# An antibody Fv against a viral KTSC domain

Our target was a viral KTSC domain-containing protein, of which this sequence may represent a single domain.

Target: MNKQEILNEFRKKQYFAFSFQKADGSVRYALGTNDNEYISKYWNPSKEGGYEEPEDVVRYFDVDANAWRSFRVDRFISMEPY

The site spanned a helix, several strands and their neighboring loops, mixing aromatic surface with charged side chains. Against it we had an antibody Fv.

Starting design: VH: QVQLQQSGADLVRPGASVKLSCTASGFDLTTANMHWVKQRPEQGLEWIGRIIVQLNLPKYAPKFQDKATLTADTSSNTAYLQLSSLTSEDTAVYYCGRPTEQSSWGQGTTLTVSS VL: DIVMTQSQKLMSTSVGDRVSITCKASQIVDDDLAWYQQKPGQSPKPLIYLASNRHTGVPDRFTGSGSGTDFTLTINNVQSDDLADYFCLQNDDTPLTFGAGTKLELK

Predicted structure:
């Protein structure tokens, strides 16, 4: 899947489960959220830069970490049931 | 002020079940993951599991899969750890907590399993 | 499971010294590493989150450093109140795993 297809899958639900391969070859089974009320309890957008997210990277808010995480598009495996 | 208040010490017999409680104040449990940890003097700290309270979704370490049950009651802002089929190996201090930037841990509950 | 190794089980020190406690992860945990202090009969006290950030109320003589797999807690100007057990914890992936601890004691 390309980046836009992944982002479209993430936008379908407020909470979404998926899997990807980490840099060391291990698999993470992740649970992400788009719930801004939830996210705001752990993160303030107090800093913005001129940075754009790299085209080959996706960011998501990880509910297990309660923090932003990212993964490479080419290491995405699948959407998962939860 | 954020606090996690755990239930008091308990003495139980082998084969019984016990339900330990962890009550949050200063934050809404529905926005948190509650983790449970077992501590024994010679074996250190072991992660039992966590529950994502918003989703009522527990996850367990493999060795606790058939021992522990994690639940939460949002109306009382309380998380629970149930331990079944108790043996002497379950004698430990049990902590509830959140291990992130907003780290908060309960005071611990001492469980003693004795004939 | 991610194994967290604290190779130093016991460190003897003197008040005023600088000590460094190490923790090594068996795989990359990025910055998802915390340090805890524990005294007998007490619950673990948070010191450091995200490898290098001090929790509120933690003296600045406590410094966390490292990233990826190799982490260090440094205590400058050790005080008698700092004599305790110190544990690392990774929260990069489940199951969460702890180091076995390093006990800091007085020479």
């Amino acid at each position: 899947m390309n980046k836009q297809e992944i982002l479209n899958e993430f936008r379908k639900k407020q909470y979404f489960a998926f899997s990807f391969q980490k840099a060391d070859g291990s698999v993470r089974y992740a649970l992400g959220t788009n719930d801004n009320e939830y996210i705001s309890k752990y993160w303030n957008p107090s800093k913005e830069g001129g940075y754009e997210e790299p085209e080959d990277v996706v960011r998501y808010f990880d509910v297990d970490a309660n923090a932003w995480r990212s993964f490479r598009v080419d290491r995405f495996i699948s959407m998962e049931p939860y | 002020q954020v606090q996690l208040q755990q239930s008091g010490a308990d003495l139980v017999r082998p084969g019984a079940s016990v339900k330990l409680s962890c009550t949050a104040s200063g934050f809404d449990l529905t926005t948190a993951n509650m983790h449970w940890v077992k501590q024994r003097p010679e074996q250190g700290l072991e992660w039992i599991g966590r529950i994502i309270v918003q989703l009522n979704l527990p996850k367990y370490a493999p060795k606790f899969q058939d021992k522990a049950t994690l639940t939460a009651d949002t109306s009382s802002n309380t998380a629970y750890l149930q331990l079944s089929s108790l043996t002497s190996e379950d004698t430990a201090v049990y902590y509830c907590g959140r291990p992130t930037e907003q780290s908060s841990w309960g005071q611990g509950t001492t469980l003693t399993v004795s004939s | 499971d991610i194994v967290m190794t604290q190779s130093q089980k016991l460190m003897s020190t003197s008040v005023g010294d600088r000590v460094s406690i190490t923790c090594k992860a068996s795989q990359i945990v990025d910055d998802d590493l915390a340090w805890y202090q524990q005294k007998p009969g007490q619950s673990p006290k948070p010191l450091i989150y995200l490898a290098s950030n001090r929790h509120t109320g933690v003296p600045d003589r406590f410094t966390g450093s490292g990233s990826g797999t190799d982490f260090t807690l440094t205590i400058n100007n050790v005080q008698s109140d700092d004599l305790a057990d110190y544990f690392c914890l990774q929260n990069d992936d489940t199951p969460l795993t702890f180091g076995a601890g390093t006990k800091l004691e007085l020479k």

H: and L: mark the binder's heavy and light chains, each numbered sequentially, and residues without a prefix belong to the target. All the structures and effects here are a model's predictions, plausible but never verified by measurement. A script chose the swaps, applying each set to the current lead, initially the starting design.

## 1. H:I52M and L:D92W

H:I52, in CDR-H2, rested against V63. L:D92, in CDR-L3, formed salt bridges with K22, R28 and R69, plus backbone hydrogen bonds to both arginines. Bearing both swaps, the binder was predicted to bind less strongly. Methionine additionally reached Y15 and Y38, while tryptophan kept the backbone bonds and leaned on R69. Perhaps the new packing could not repay three lost salt bridges.

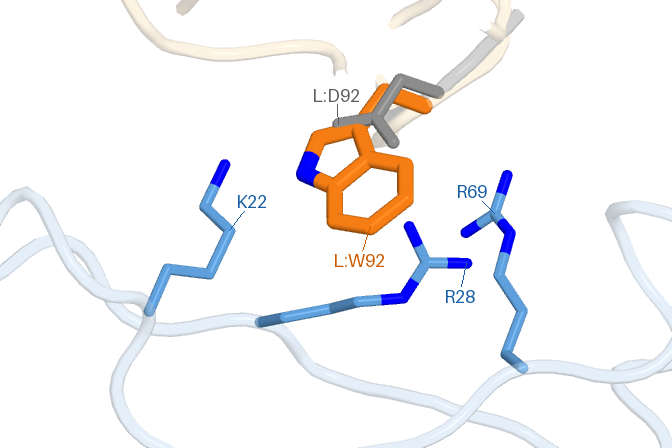
L:D92W beside K22, R28 and R69, with the old side chain gray, the new one orange and target residues blue. Dashes in these pictures mark polar contacts in a single prediction; the description keeps to bonds found in a majority of the models.

## 2. H:L55N

H:L55, in CDR-H2, nestled against Y15, L31 and Y82. Taken on its own, H:L55N appeared to disfavor binding strongly, and the model could no longer place the binder reliably. Asparagine is about leucine's size but polar, so this hydrophobic patch probably offered its amide nothing to replace the surrounding water.

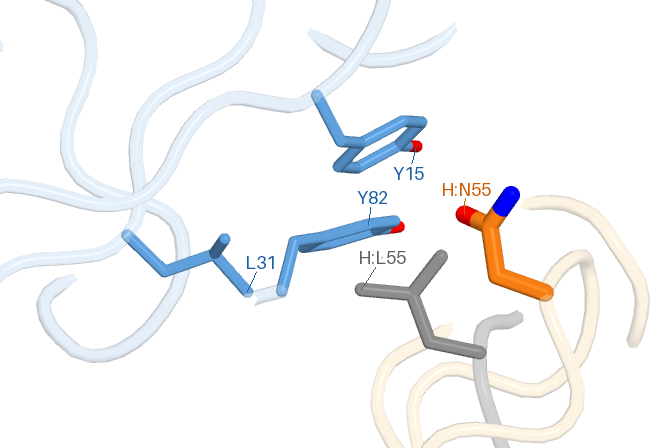
H:L55N with Y15, L31 and Y82.

## 3. H:A32L and H:I52K

H:A32, in CDR-H1, only grazed Y42, and H:I52 lay against V63. When both were swapped, predicted binding went down sharply, leaving no trustworthy pose. Lysine may have brought a charge onto nonpolar surface, or leucine may have crowded its loop; this variant could not separate the two.

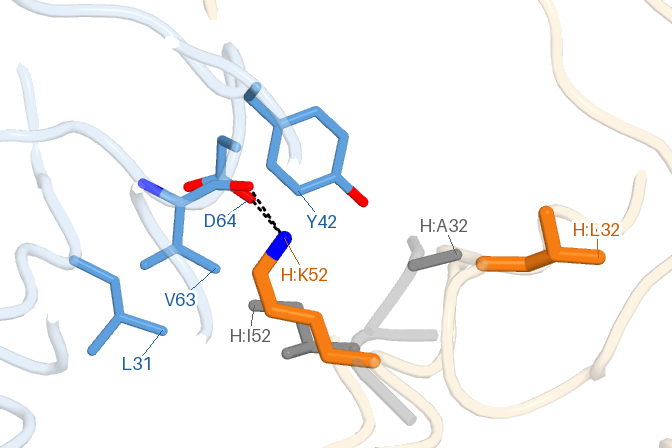
H:I52K and H:A32L near L31, Y42, V63 and D64.

## 4. H:T31D and L:D92Y

H:T31, in CDR-H1, touched K41 and hydrogen-bonded through its backbone to Y42, while L:D92 held its three salt bridges. The computed effect on binding was detrimental. Aspartate added a salt bridge to K41. Tyrosine kept the backbone bonds and lay against R28, which also paired with L:D93. Again, an aromatic ring may have been a poor trade for the original charge pairs.

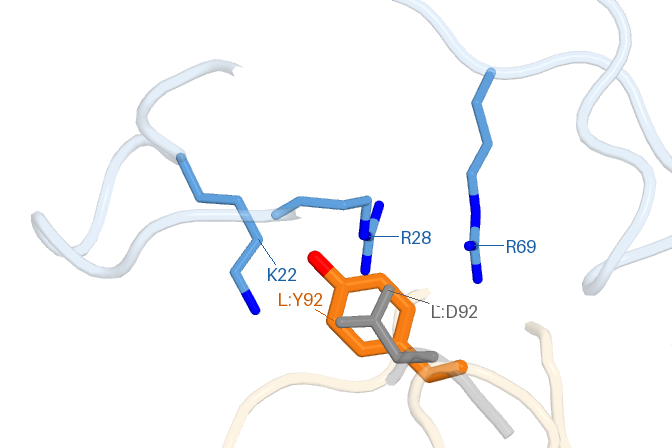
L:D92Y with K22, R28 and R69.

## 5. H:N33V and L:D32N

H:N33, in CDR-H1, hydrogen-bonded to the V63 backbone, and L:D32, in CDR-L1, paired with R69. Predicted affinity after these swaps stood about level with the current lead, which we kept. Valine met Y38 and V63, while asparagine made only glancing contacts. The pose shifted, losing several polar links but adding CDR-H2 packing against Y15, L31 and Y82, so gains and losses plausibly cancelled.

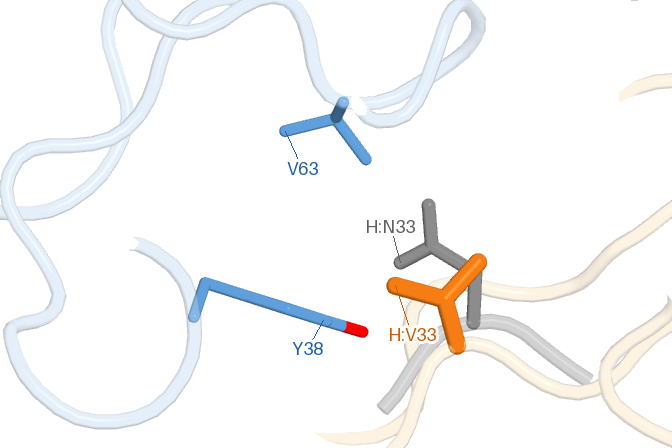
H:N33V near Y38 and V63, with the old binder laid onto the new pose.

## 6. H:T100M and L:N91L

H:T100, in CDR-H3, just brushed A65, and L:N91, in CDR-L3, made a backbone hydrogen bond to R69. With these swaps, the binder was expected to bind less strongly. Methionine only skimmed A65 and N66, leucine kept the backbone bond, and some packing appeared elsewhere. The contacts did not explain the decline.

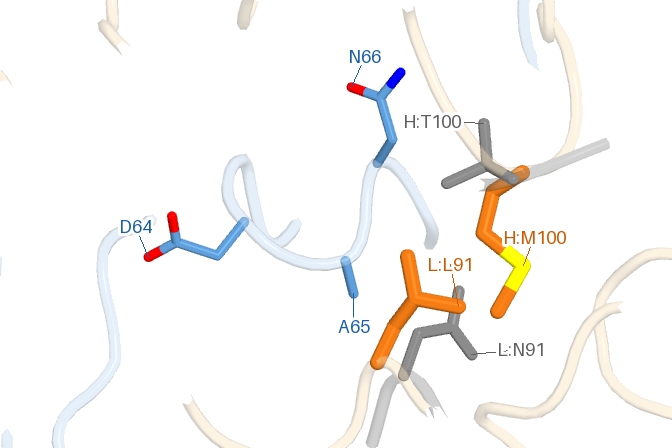
L:N91L and H:T100M near D64, A65 and N66.

## 7. H:Q54V and H:L55I

In CDR-H2, H:Q54 touched Y15, and H:L55 covered Y15, L31 and Y82. Taken together, the swaps appeared to favor binding, and this variant became the current lead. Valine met Y15 and Y38, and isoleucine retained Y15 and Y82. H:I52 and H:L57 took over L31, with H:L57 also reaching Y82. Two branched, nonpolar side chains likely fitted the loop better to this patch, though neither could claim the credit alone.

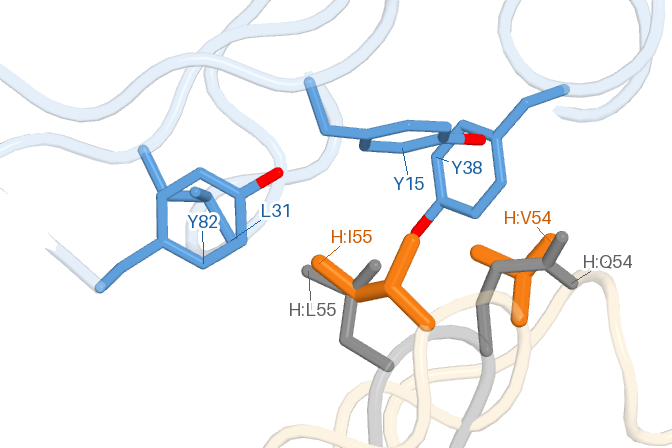
H:L55I and H:Q54V among Y15, L31, Y38 and Y82.

## 8. H:R50L and L:D92L

H:R50, in CDR-H2, formed a salt bridge with D64, and L:D92 still engaged K22, R28 and R69. With leucine at both positions, modelled binding fell steeply. The leucines made only faint contact with D64 and R28, the pose moved, and CDR-H2 lost L31. Removing charge pairs from both chains, with little packing in return, probably cost too much.

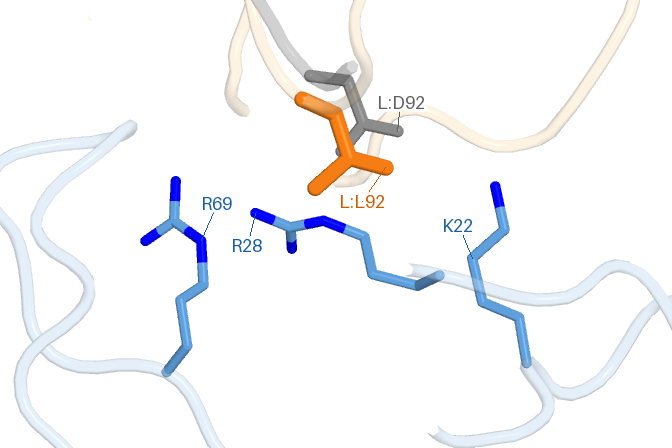
L:D92L with K22, R28 and R69.

## 9. H:N33Y and H:Q102Y

H:N33 now hydrogen-bonded to Y38 as well as the V63 backbone, and H:Q102, in CDR-H3, bonded to the K41 backbone. The predicted effect of the two tyrosines was severely detrimental, and no dependable pose emerged. Since valine had been tolerated at H:33 in variant 5, bulk seemed a likelier problem than lost hydrogen bonds, although either ring could have been responsible.

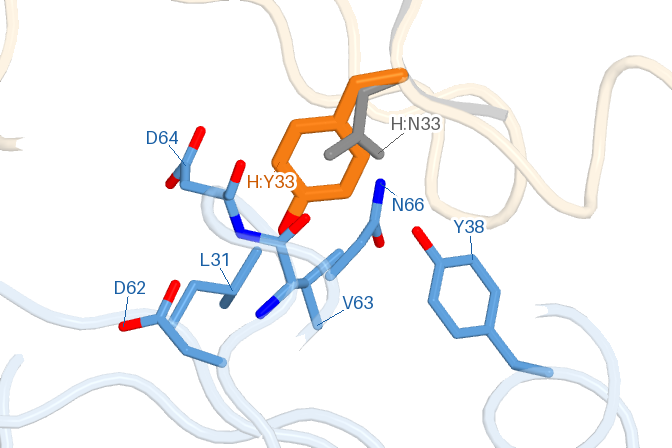
H:N33Y near L31, Y38, D62, V63, D64 and N66, with the variant laid onto the earlier design's pose.

## 10. H:I55Q and L:D92E

H:I55 sat against Y15 and Y82, and L:D92 faced its three basic partners. Computed affinity after these swaps stood far below that of the current lead, and the binder's placement became uncertain. Glutamate preserved the charge, albeit with longer reach. Glutamine put another amide at H:55, so variant 2 made it the stronger suspect.

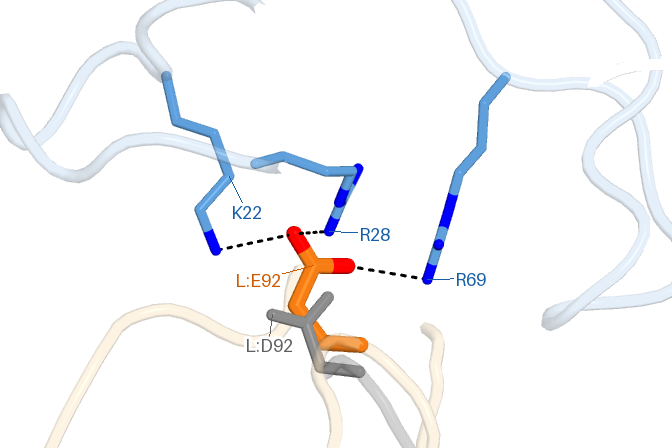
L:D92E with K22, R28 and R69.

## 11. H:Q102I

H:Q102 made its hydrogen bond to the K41 backbone. Bearing H:Q102I, the binder was predicted to bind with essentially unchanged strength, so glutamine stayed. Isoleucine rested on Y42 instead, apparently exchanging a polar contact for a nonpolar one of similar worth.

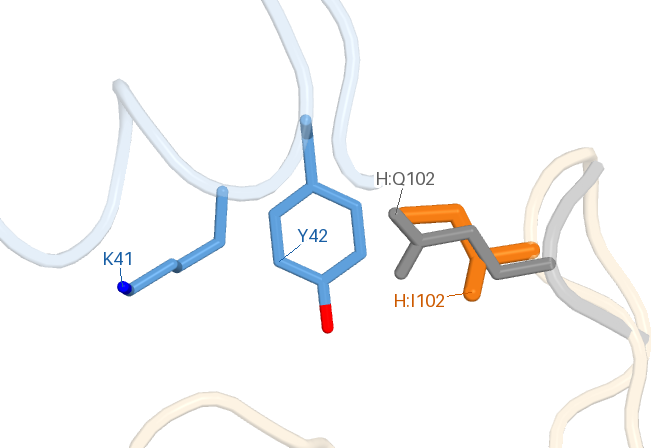
H:Q102I beside K41 and Y42.

## 12. H:T31G

H:T31 lay against K41 and made a backbone hydrogen bond to Y42. Taken on its own, H:T31G appeared to favor binding, and we carried it forward. Glycine kept the bond and gave up the K41 contact. With no new contact to explain the gain, we could only suppose that a smaller, more flexible residue let the loop settle against the helix.

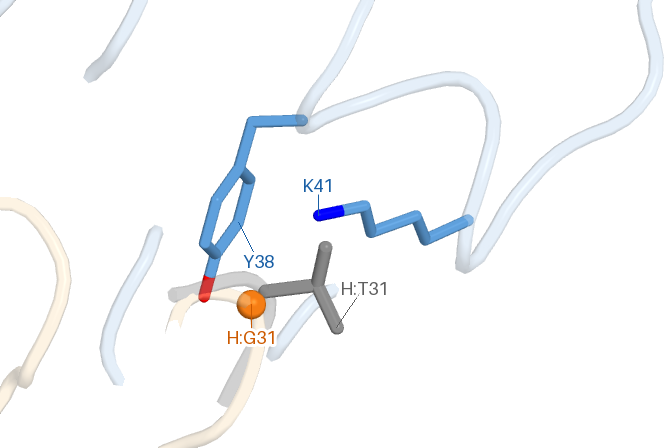
H:T31G near Y38 and K41.

## 13. H:T100G and L:D92P

H:T100 had no lasting target contact, whereas L:D92 retained its salt bridges and backbone bonds. With both swaps, predicted binding went up, giving us a new current lead. Glycine made no steady contact either, and proline surrendered the aspartate's network to lie against D64 and A65. Meanwhile CDR-L1 engaged: L:Q27 hydrogen-bonded to K22 and touched S26, and the L:I28 backbone bonded to K22.

So the aspartate was replaceable after all. Proline's rigid ring may have reseated the light chain, though the glycine could also have contributed.

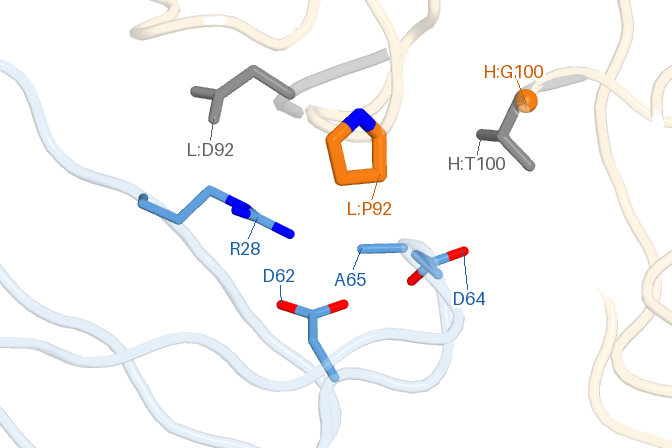
L:D92P and H:T100G near R28, D62, D64 and A65, with the old binder laid onto the new pose.

## 14. H:G31R and L:I28T

H:G31 held its backbone bond to Y42. L:I28 lay against A23 and D24, with backbone bonds to K22 and D24. The modelled effect of this pair was detrimental. Arginine reached E37 and K41, but the Y42 bond vanished, and H:V54 lost Y15. Threonine kept both backbone bonds, suggesting that the bulky arginine had disturbed the heavy chain's fit.

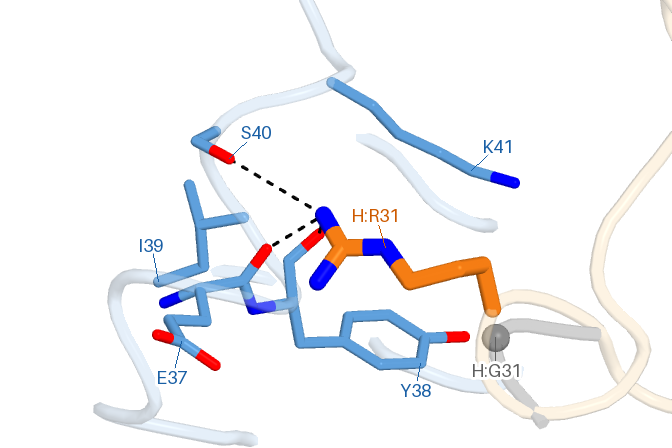
H:G31R beside E37, Y38, I39, S40 and K41.

## 15. H:Q102I and L:Q27H

H:Q102 now rested on Y42, while L:Q27 touched S26 and hydrogen-bonded to it and K22. Expected affinity stood roughly level with the current lead, and neither swap was kept. Isoleucine preserved the Y42 contact. Histidine stayed against S26 without either hydrogen bond, so those bonds probably contributed little.

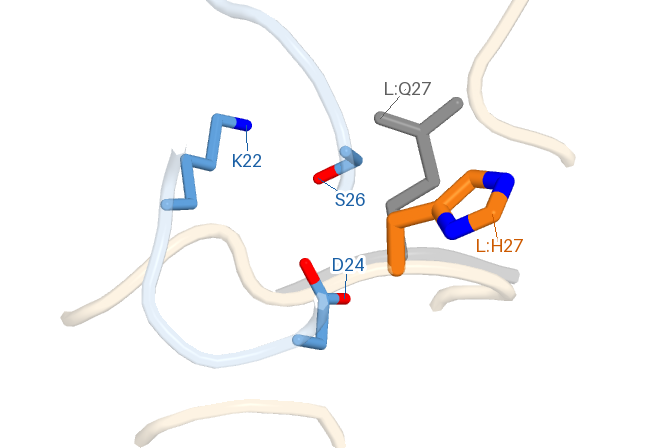
L:Q27H with K22, D24 and S26.

## 16. L:I28F and L:P92A

L:I28 contacted K22, A23 and D24, and L:P92 lay against D64 and A65. Bearing these swaps, the binder was predicted to bind less strongly. Alanine restored a backbone bond to R69, but phenylalanine found no stable contact, and L:Q27 let go of K22 and S26. Either the larger ring or the missing proline could have disengaged CDR-L1.

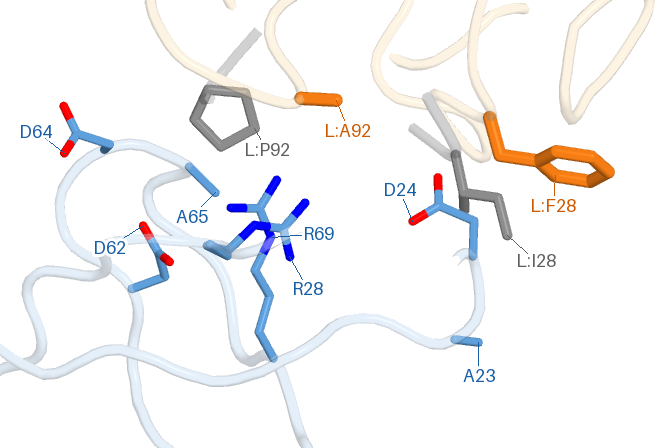
L:P92A and L:I28F near A23, D24, R28, D62, D64, A65 and R69.

## 17. H:L57S and L:D32E

H:L57 leaned on Y82, and L:D32 formed a salt bridge with R69. Taken together, these swaps appeared to disfavor binding. Glutamate paired with both R28 and R69, while serine scarcely reached Y82, which H:I55 picked up. Losing leucine's nonpolar cover may have outweighed the extra salt bridge.

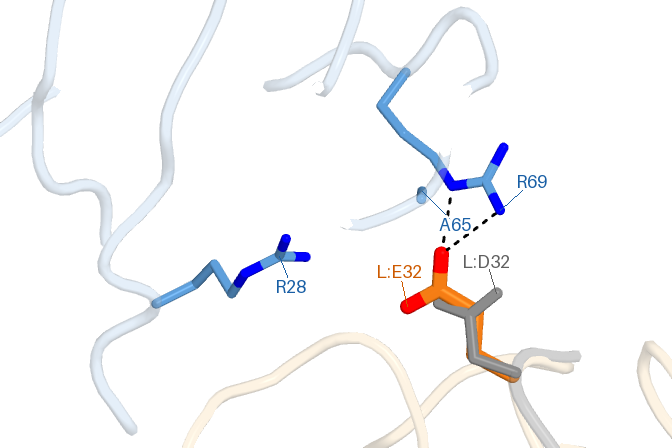
L:D32E with R28, A65 and R69.

## 18. H:Q102I and L:P92Y

H:Q102 touched Y42, and L:P92 touched D64 and A65. When both were swapped, computed binding went down. Isoleucine kept Y42. Tyrosine lay against K22 and R28 and restored backbone bonds to R28 and R69, but L:Q27 again lost its contacts. Since H:Q102I had looked neutral before, replacing the proline was the likely cause.

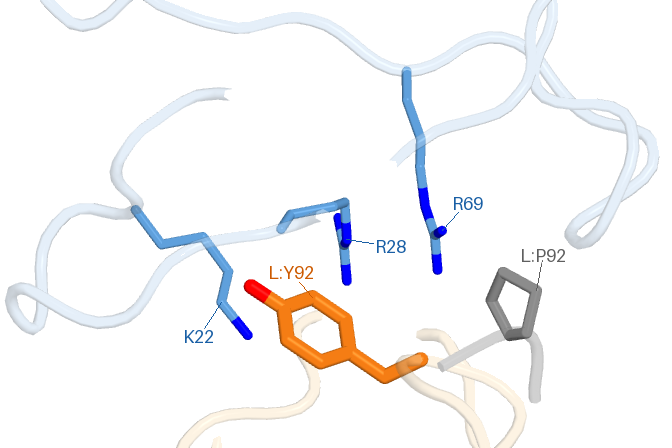
L:P92Y with K22, R28 and R69, with the old binder laid onto the new pose.

## What this target wants from a binder

The best design was variant 13, carrying H:T31G, H:Q54V, H:L55I, H:T100G and L:D92P. It was predicted to bind far better than the starting design, with a confidently modelled interface.

Final design: VH: QVQLQQSGADLVRPGASVKLSCTASGFDLTGANMHWVKQRPEQGLEWIGRIIVVINLPKYAPKFQDKATLTADTSSNTAYLQLSSLTSEDTAVYYCGRPGEQSSWGQGTTLTVSS VL: DIVMTQSQKLMSTSVGDRVSITCKASQIVDDDLAWYQQKPGQSPKPLIYLASNRHTGVPDRFTGSGSGTDFTLTINNVQSDDLADYFCLQNPDTPLTFGAGTKLELK

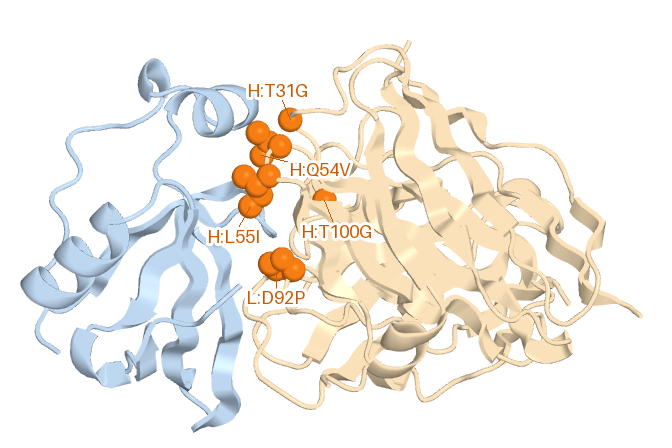
The whole final complex, with the target pale blue, the binder pale orange and side chains that differ from the start as orange spheres.

The predictions favored a nonpolar CDR-H2, with H:I52, H:V54, H:I55 and H:L57 covering Y15, L31, Y38, V63 and Y82. Beside the helix, they favored glycine at H:31, bonded through its backbone to Y42, and a compact residue at H:33. H:102 accepted glutamine or isoleucine.

On the light chain, they favored proline at L:92 against D64 and A65, introduced together with glycine at H:100, and CDR-L1 engaged with K22, A23, D24 and S26 through L:I28 and L:Q27. Three salt bridges remained: H:R50 to D64, L:D32 to R69 and L:D93 to K22, though none was tested alone.

The clearest thing to avoid was a polar amide at H:55. Paired swaps also cautioned against lysine at H:52, serine at H:57, charge at H:31, tyrosine at H:33, aromatics at L:92, and stripping charges from both chains at once. Added salt bridges did not guarantee stronger predicted binding; how well each loop fitted its surface seemed to matter more.